# Fitting an antibody to a charged patch on the MG029 homolog

How do you grip a surface whose side chains are already comfortable in water? This largely helical site on the uncharacterized MG029 homolog from Mycoplasma pneumoniae mixes carboxylates with a few basic and hydrophobic groups, and a binder has to compensate for the water it displaces.

The target sequence: MKKLLVIVYPDMNDVEYTNTMVVFGFVKELQTVIYHPNLSTVKGSNGVTLVNQITSKVNLEEFDGVFIPGGMGATKVLDHDQQLLDTIRYFKDHDKYVFAICDTPNVL

The starting antibody Fv: VH: QVQLVQSGAEVKKPGASVKVSCKASGYDSSSYILHWVRQAPGQGLEWMGYIWASHDNEKYNEKFKGKATMTSDTSASTAYMELSSLRSDDTAVYYCARGYYTRYIFVYWGQGTTVTVSS VL: DIVMTQSPSTLSASVGDRVTITCKASQSIKKRLAWYQQKPGKAPKLLISDATTLQSGVPSRFSGSGSGTEFTLTISSLQPDDFATYFCQQNKYTPLTFGQGTKLEIK

Computed backbone of the complex, before any changes:
Amino acid sequence: MKKLLVIVYPDMNDVEYTNTMVVFGFVKELQTVIYHPNLSTVKGSNGVTLVNQITSKVNLEEFDGVFIPGGMGATKVLDHDQQLLDTIRYFKDHDKYVFAICDTPNVL
Amino acid sequence: QVQLVQSGAEVKKPGASVKVSCKASGYDSSSYILHWVRQAPGQGLEWMGYIWASHDNEKYNEKFKGKATMTSDTSASTAYMELSSLRSDDTAVYYCARGYYTRYIFVYWGQGTTVTVSS
Amino acid sequence: DIVMTQSPSTLSASVGDRVTITCKASQSIKKRLAWYQQKPGKAPKLLISDATTLQSGVPSRFSGSGSGTEFTLTISSLQPDDFATYFCQQNKYTPLTFGQGTKLEIK
Repeated sequence: MKKLLVIVYPDMNDVEYTNTMVVFGFVKELQTVIYHPNLSTVKGSNGVTLVNQITSKVNLEEFDGVFIPGGMGATKVLDHDQQLLDTIRYFKDHDKYVFAICDTPNVL
Repeated sequence: QVQLVQSGAEVKKPGASVKVSCKASGYDSSSYILHWVRQAPGQGLEWMGYIWASHDNEKYNEKFKGKATMTSDTSASTAYMELSSLRSDDTAVYYCARGYYTRYIFVYWGQGTTVTVSS
Repeated sequence: DIVMTQSPSTLSASVGDRVTITCKASQSIKKRLAWYQQKPGKAPKLLISDATTLQSGVPSRFSGSGSGTEFTLTISSLQPDDFATYFCQQNKYTPLTFGQGTKLEIK
């Protein structure tokens, strides 16, 4: 059984999040936990997706990997949210899986 | 440069409690994982646990669960470890330590706090 | 819990000697091993991370090798400042665990 932390954040891509979560739901040996350290609700970039079953406190050691959906706000989240960057860094620092979808125009 | 400065030595009677502090100087507000390590007199090193206050994430060595309570005051850049129901075998030097980012490698160490529990 | 076993417990050597300290893990920790030096009354000091990576400011006479379950710390030519106690530490699994230590003494 693999556990995957799913980071959600404001203005993430509705379609990328939803499609990926449906695919994860078909994997029988995969458990997902929807996570944001400070928010109890998150809206996608087009307002179509509302996520409100968000866990704010997790033990990162229990997870095998992390998923970060893409979207127009991904660069702003990564650049300005040290807490989320450090969460993602944990998985890299501990040789765990990092899954990220990047399909937005990206000018830094 | 990060420097960890711990509170001074403590002498306590059995049954009492003690709270050791660890203040970071040069510590930025980025999230670092702070560990506590003890060394009984003439003995090796024993990991007690860590606190990652910015992520409300912590882990205790099962040996110290119920004995030790780790907390943090991020506004003061200070972490604390409280030991309760002290016994003579709690006599040790207690260190705080941290690594780079989230790695469990101890690059920075406090000077140590000696806790003596007199019977 | 991962048991870390160091050998020898005490090592007597002279300045200029080449010494090797070994550390064995009870299961594979890949390269998640660190070496520390501790002098009396002082906190440990990191020497080697990730089994082989020399920490900044540590003399090049120190080196580490190994992966999986067996690791070595080598000092190619002992200096007076190197007489201390050395600990290995695994950092792949919590609880993090240390070897019992190796005291390096002047002969």

All structures and outcomes here come from computation, not measurement. Numbering is sequential along each chain. Binder residues are marked VH or VL, and unmarked residues belong to the target. Each round is built on, and compared with, the reference: the best design so far.

## Round 1: VH S54R + VH N57E + VH Y101S + VL K92R

VH S54 hydrogen-bonds to Q83 through its backbone, VH N57 grazes V58, N59 and L60, and VH Y101 rests on R89. VL K92 has no lasting contact. Predicted binding, given these substitutions, stays level, so they are dropped.

VH R54 forms a salt bridge with D86 and VH S101 bonds to D93, but hydrogen bonds from VH S31 to D86 and VH Y50 to E61 disappear. Gains and losses may cancel.

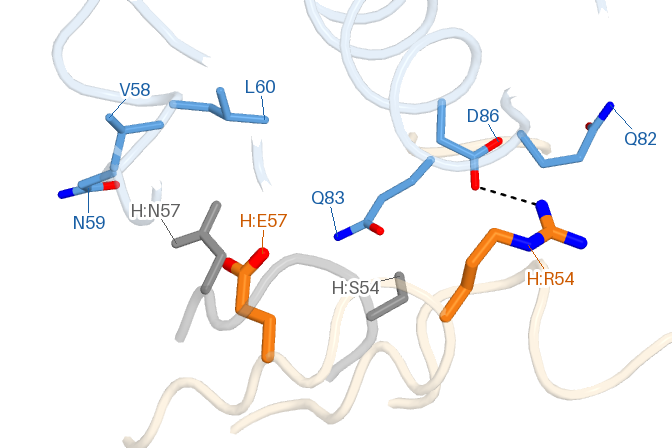
VH S54R + VH N57E near N59, Q82 and D86, with old side chains gray, new ones orange and target residues blue. Dashes in these pictures mark polar contacts in a single prediction; the text goes by what most predictions agree on, which may be fewer bonds.

## Round 2: VL T94N

VL T94 lies against E61 and hydrogen-bonds to it. The short version: likely worse binding.

Asparagine keeps the bond but loses the packing, and the VH K59 salt bridge to E61 goes too. Threonine's branched shape may help organize this cluster.

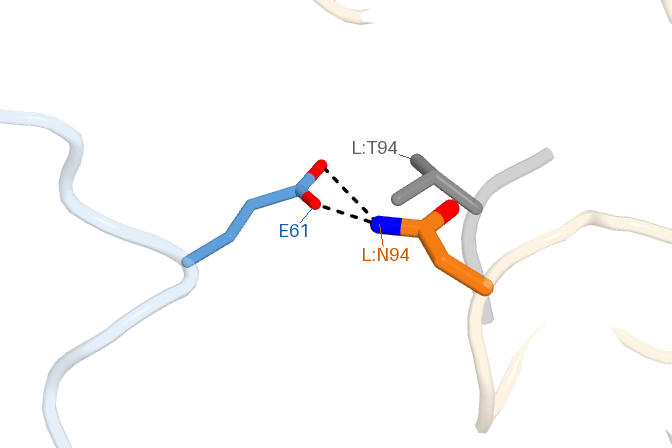
VL T94N beside E61.

## Round 3: VH H55Q + VH T102Q + VH Y104M + VL R32Q

VH H55 bonds to Q83 and T87, VH T102 to D93 and H94, and VH Y104 to E61, while VL R32 pairs with D95. As modeled, the combination appears to impair binding severely.

No reliable pose emerges. Disturbing so many polar contacts is a plausible cause, but no single substitution can be blamed.

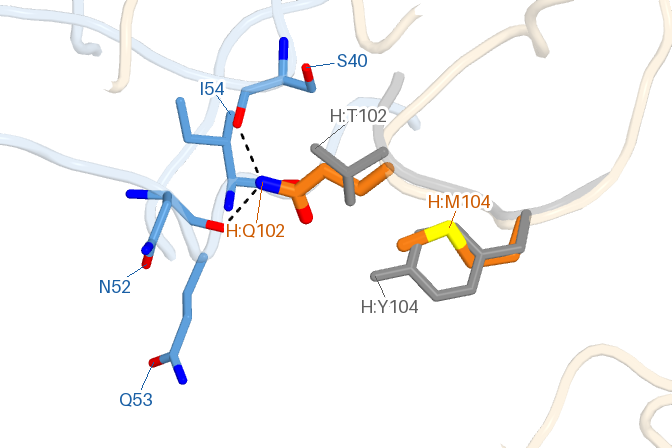
VH T102Q + VH Y104M near S40, N52, Q53 and I54, with the old binder overlaid on the new pose.

## Round 4: VH D56Q

VH D56 makes a salt bridge with K57. With glutamine there, computed binding holds steady, and the reference stands.

Glutamine still leans on K57 without the charge pairing, which suggests that this bridge contributes little overall.

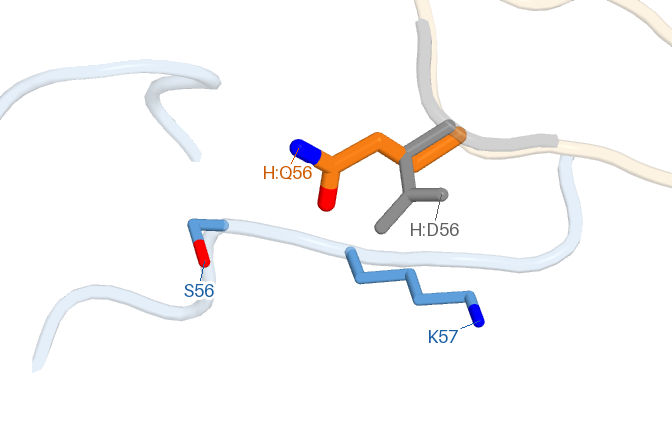
VH D56Q beside S56 and K57.

## Round 5: VH S31R

VH S31 touches D86 and hydrogen-bonds to it. In short: likely better binding, and VH S31R enters the reference.

Arginine forms a salt bridge with D86 and reaches Q82. Its charge and length probably suit this acidic stretch of helix better than a short hydroxyl side chain.

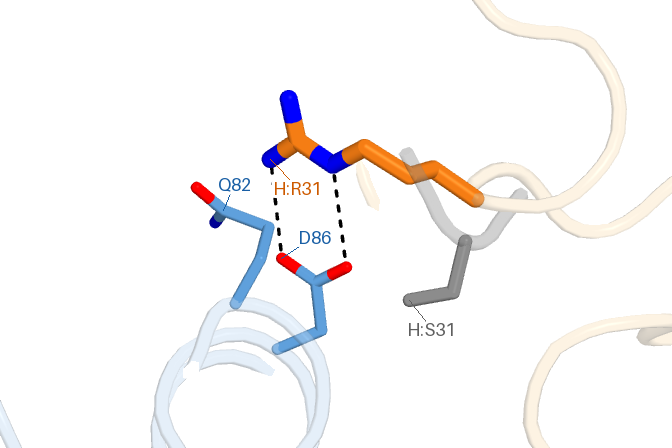
VH S31R with Q82 and D86.

## Round 6: VH H55Q

VH H55 sits against Q83, bonding to its backbone and to T87. The modeled swap appears to leave binding unaffected and is not kept.

Glutamine reproduces those hydrogen bonds, so the imidazole ring itself seems dispensable.

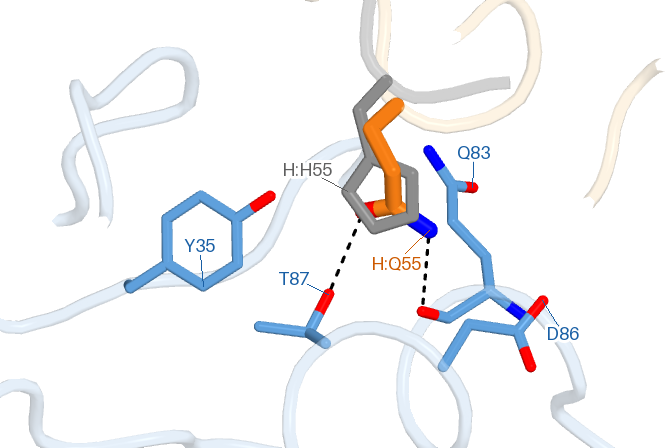
VH H55Q among Y35, Q83, D86 and T87.

## Round 7: VH H55F + VH Y100R + VH Y104W + VL R32K

VH H55 bonds to Q83 and T87, VH Y100 brushes D93, VH Y104 bonds to E61, and VL R32 spans D93, H94 and D95. Predicted binding, given this set, drops sharply.

The complex has no dependable pose to explain why. Tryptophan lacks tyrosine's hydroxyl and lysine lacks arginine's forked hydrogen-bonding group, but neither substitution is tested alone.

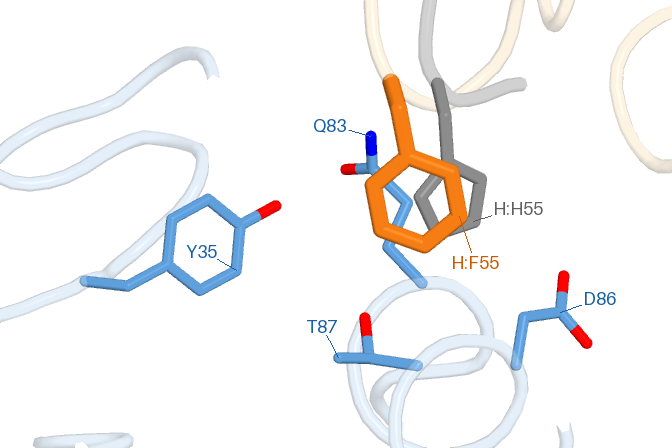
VH H55F near Y35, Q83, D86 and T87.

## Round 8: VH R103H

VH R103 lies against D93. The short version: likely no change, so arginine stays.

Histidine preserves the packing and bonds to D93's side chain and backbone. A full positive charge seems unnecessary here.

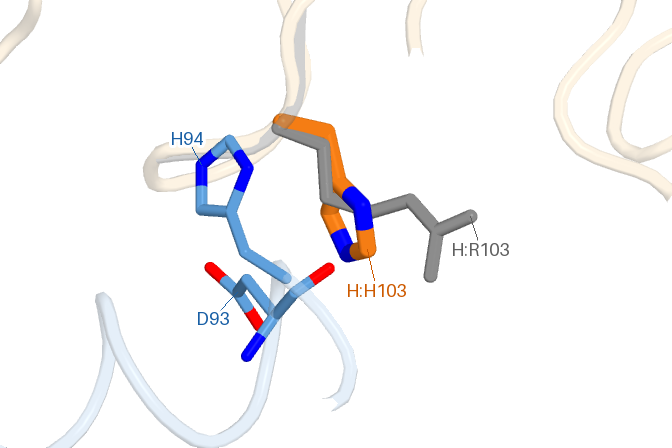
VH R103H beside D93 and H94.

## Round 9: VH Y104Q

VH Y104 hydrogen-bonds to E61 and rests on H94. In the model, glutamine appears to impair binding.

It retains the H94 contact but loses the bond to E61. Tyrosine's long, rigid side chain probably spans a gap that glutamine cannot.

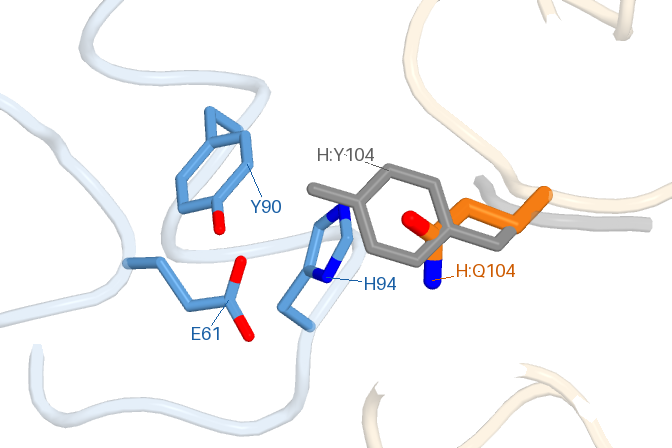
VH Y104Q with E61, Y90 and H94.

## Round 10: VH R31T + VH W52K + VH T102D + VL T94H

VH R31 pairs with D86, VH W52 covers L60, D86 and Y90, VH T102 bonds to D93 and H94, and VL T94 bonds to E61. Computed binding falls steeply with these substitutions.

The pose is too uncertain to read. Replacing an aromatic contact with lysine and placing a carboxylate beside D93 are both suspects.

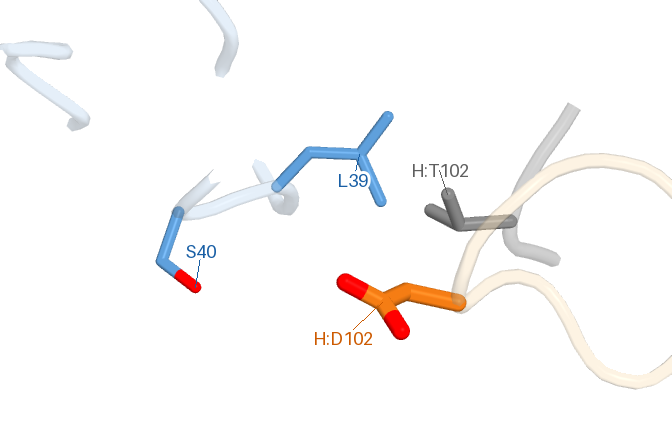
VH T102D near L39 and S40, with the old binder overlaid on the new pose.

## Round 11: VH H55F + VH N57Q + VH I105D + VL K30R

VH H55 bonds to Q83 and T87, and VH N57 skims V58 and N59. Neither VH I105 nor VL K30 holds a steady contact. In brief: likely slightly better binding, and all four join the reference.

VH F55 nestles against L60, Q83, D86 and T87, while VH Q57 hydrogen-bonds to N59. The other two still make no lasting contact. Broader packing may repay histidine's lost bonds, though the credit belongs to the set.

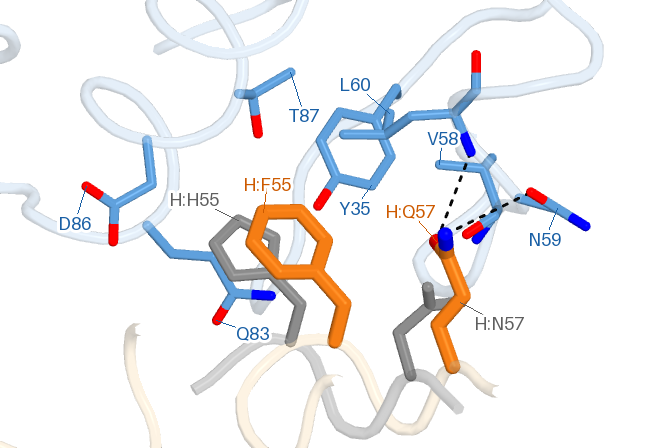
VH H55F + VH N57Q with N59, L60, Q83, D86 and T87.

## Round 12: VH R103N

VH R103 still rests on D93. Modeling asparagine here suggests weaker binding.

Asparagine also touches D93, so the contacts do not explain the decline. The larger arginine and histidine may simply fill the space better.

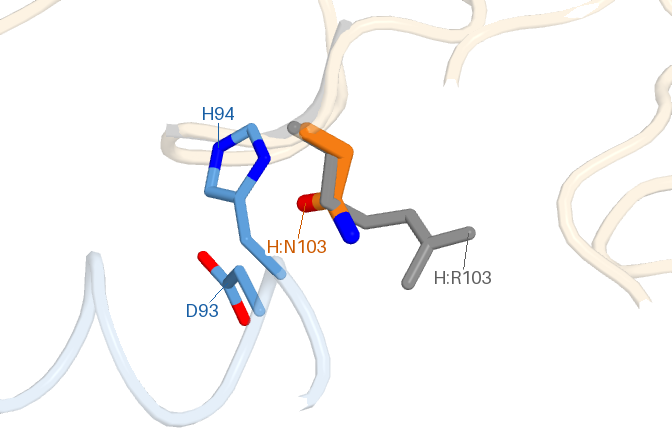
VH R103N beside D93 and H94.

## Round 13: VH R31S

VH R31 contacts Q82 and pairs with D86. Predicted binding, given the return to serine, drops.

Only a hydrogen bond to D86 remains, supporting the inference from round 5 that charge and reach matter here.

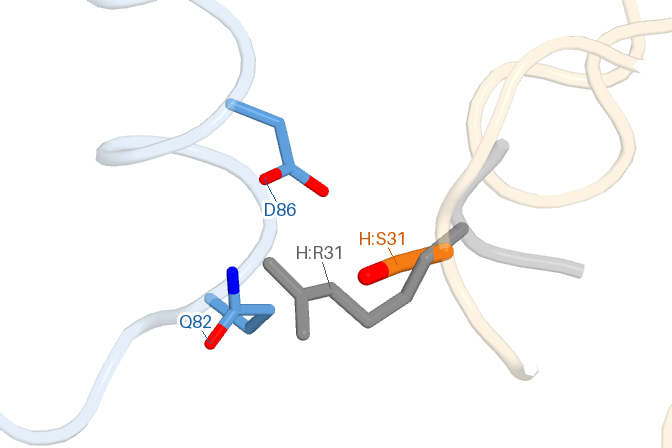
VH R31S with Q82 and D86.

## Round 14: VH Y104Q

In the updated reference, VH Y104 still links E61 and H94. The short version: likely worse binding again.

Glutamine keeps only H94, and E61 also loses its VH K59 salt bridge and VH Y50 packing. Tyrosine may help steady that network.

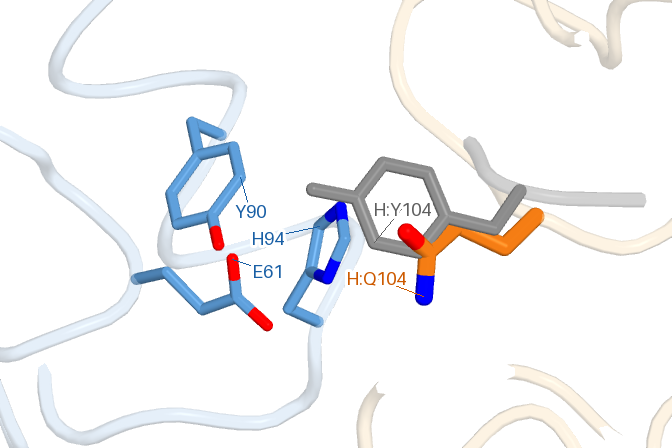
VH Y104Q among E61, Y90 and H94.

## Round 15: VH Q57L

VH Q57 lies against N59 and hydrogen-bonds to it. Modeled binding appears unaffected by leucine, and glutamine stays.

Leucine only grazes K57, V58 and N59. The lost bond therefore seems to be worth little, perhaps because water can replace it.

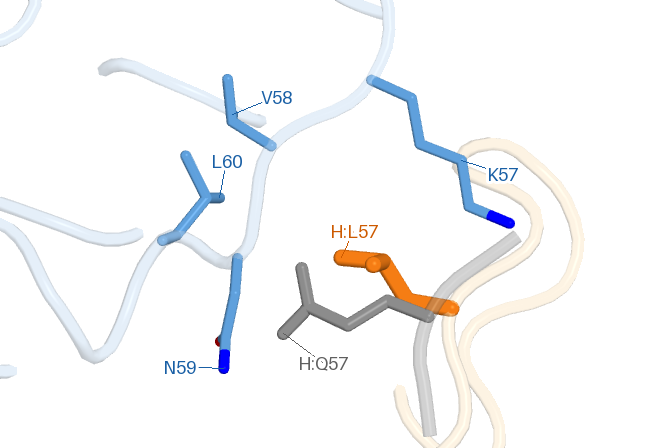
VH Q57L near K57, V58, N59 and L60.

## Round 16: VH Y101Q

VH Y101 leans on R89. Predicted binding rises with glutamine, and the substitution is carried forward.

VH Q101 keeps the packing and adds a hydrogen bond to R89. The gain could reflect that bond or simply the removal of a bulky ring.

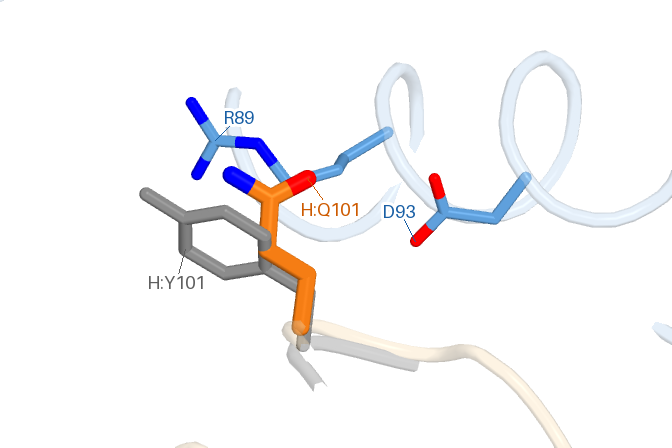
VH Y101Q with R89 and D93.

## Round 17: VH D28N + VH R31S + VH Q101G + VH D105I

VH R31 pairs with D86 and VH Q101 bonds to R89, while VH D28 and VH D105 have no stable contacts. In short: likely far worse binding.

VH S31 fails to engage D86, VH G101 only brushes R89 and D93, and contacts with K57, N59 and E61 are lost elsewhere. Losing arginine probably contributes, as in round 13, but may not explain the whole drop.

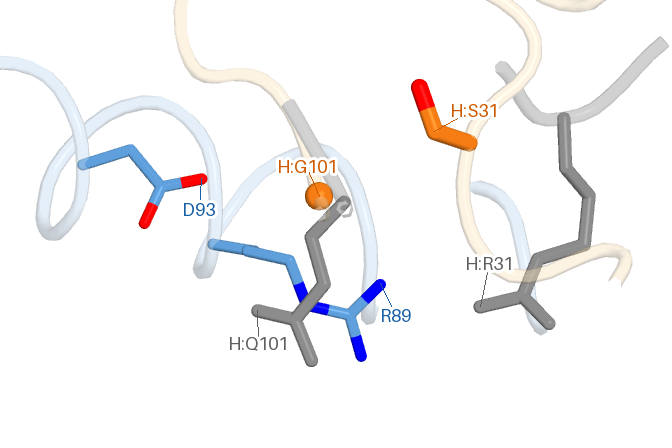
VH R31S + VH Q101G with R89 and D93, the old binder overlaid on the new pose.

## Round 18: VH Q101G

VH Q101 touches R89 and hydrogen-bonds to it. Modeled alone, glycine appears to leave binding unaffected, so the reference stands.

Glycine gives up the bond, while VH T102 picks up packing against R89. Round 16's gain may thus owe more to removing tyrosine, and glycine alone does not account for round 17.

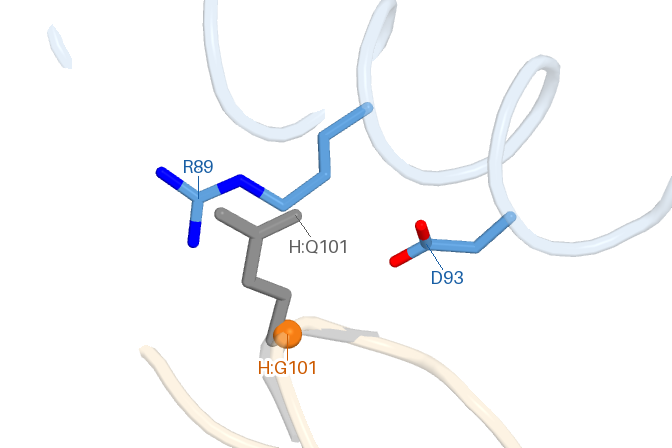
VH Q101G beside R89 and D93.

## The resulting design and what this target wants

The best design is the reference from round 16, carrying VH S31R + VH H55F + VH N57Q + VH Y101Q + VH I105D + VL K30R. It is predicted to bind far better than the start, with moderate confidence in the interface.

Its sequence: VH: QVQLVQSGAEVKKPGASVKVSCKASGYDSSRYILHWVRQAPGQGLEWMGYIWASFDQEKYNEKFKGKATMTSDTSASTAYMELSSLRSDDTAVYYCARGYQTRYDFVYWGQGTTVTVSS VL: DIVMTQSPSTLSASVGDRVTITCKASQSIRKRLAWYQQKPGKAPKLLISDATTLQSGVPSRFSGSGSGTEFTLTISSLQPDDFATYFCQQNKYTPLTFGQGTKLEIK

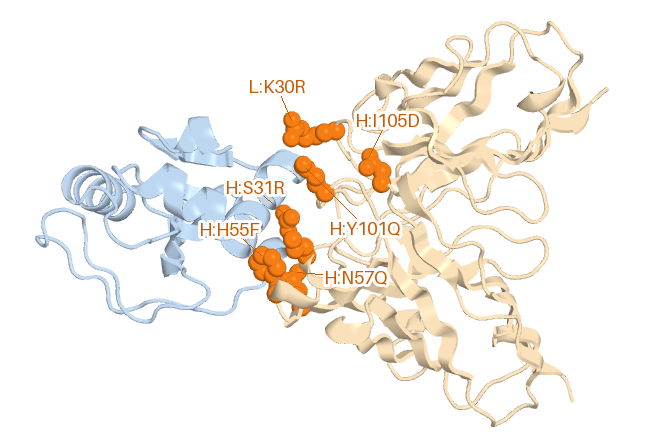
The final complex, with the target pale blue, the binder pale orange and side chains that differ from the start as orange spheres.

The predictions favor engaging the target's carboxylates: arginine at VH 31 for D86, and tyrosine at VH 104 and threonine at VL 94 for E61, supported by VH Y50 and VH K59. Aromatic VH W52 covers L60 and Y90, while VH T102 and VL R32 hold the stretch from D93 to D95. Those three change only in combinations, so their individual importance remains an inference.

At VH 101, glutamine is favored over tyrosine, and glycine does about as well. VH 55 accepts polar or aromatic side chains, VH 56 and VH 57 tolerate losing their polar bonds, and VH 103 accepts arginine or histidine. The predictions argue against serine at VH 31, glutamine at VH 104, asparagine at VH 103 or VL 94, and replacing several central contacts at once.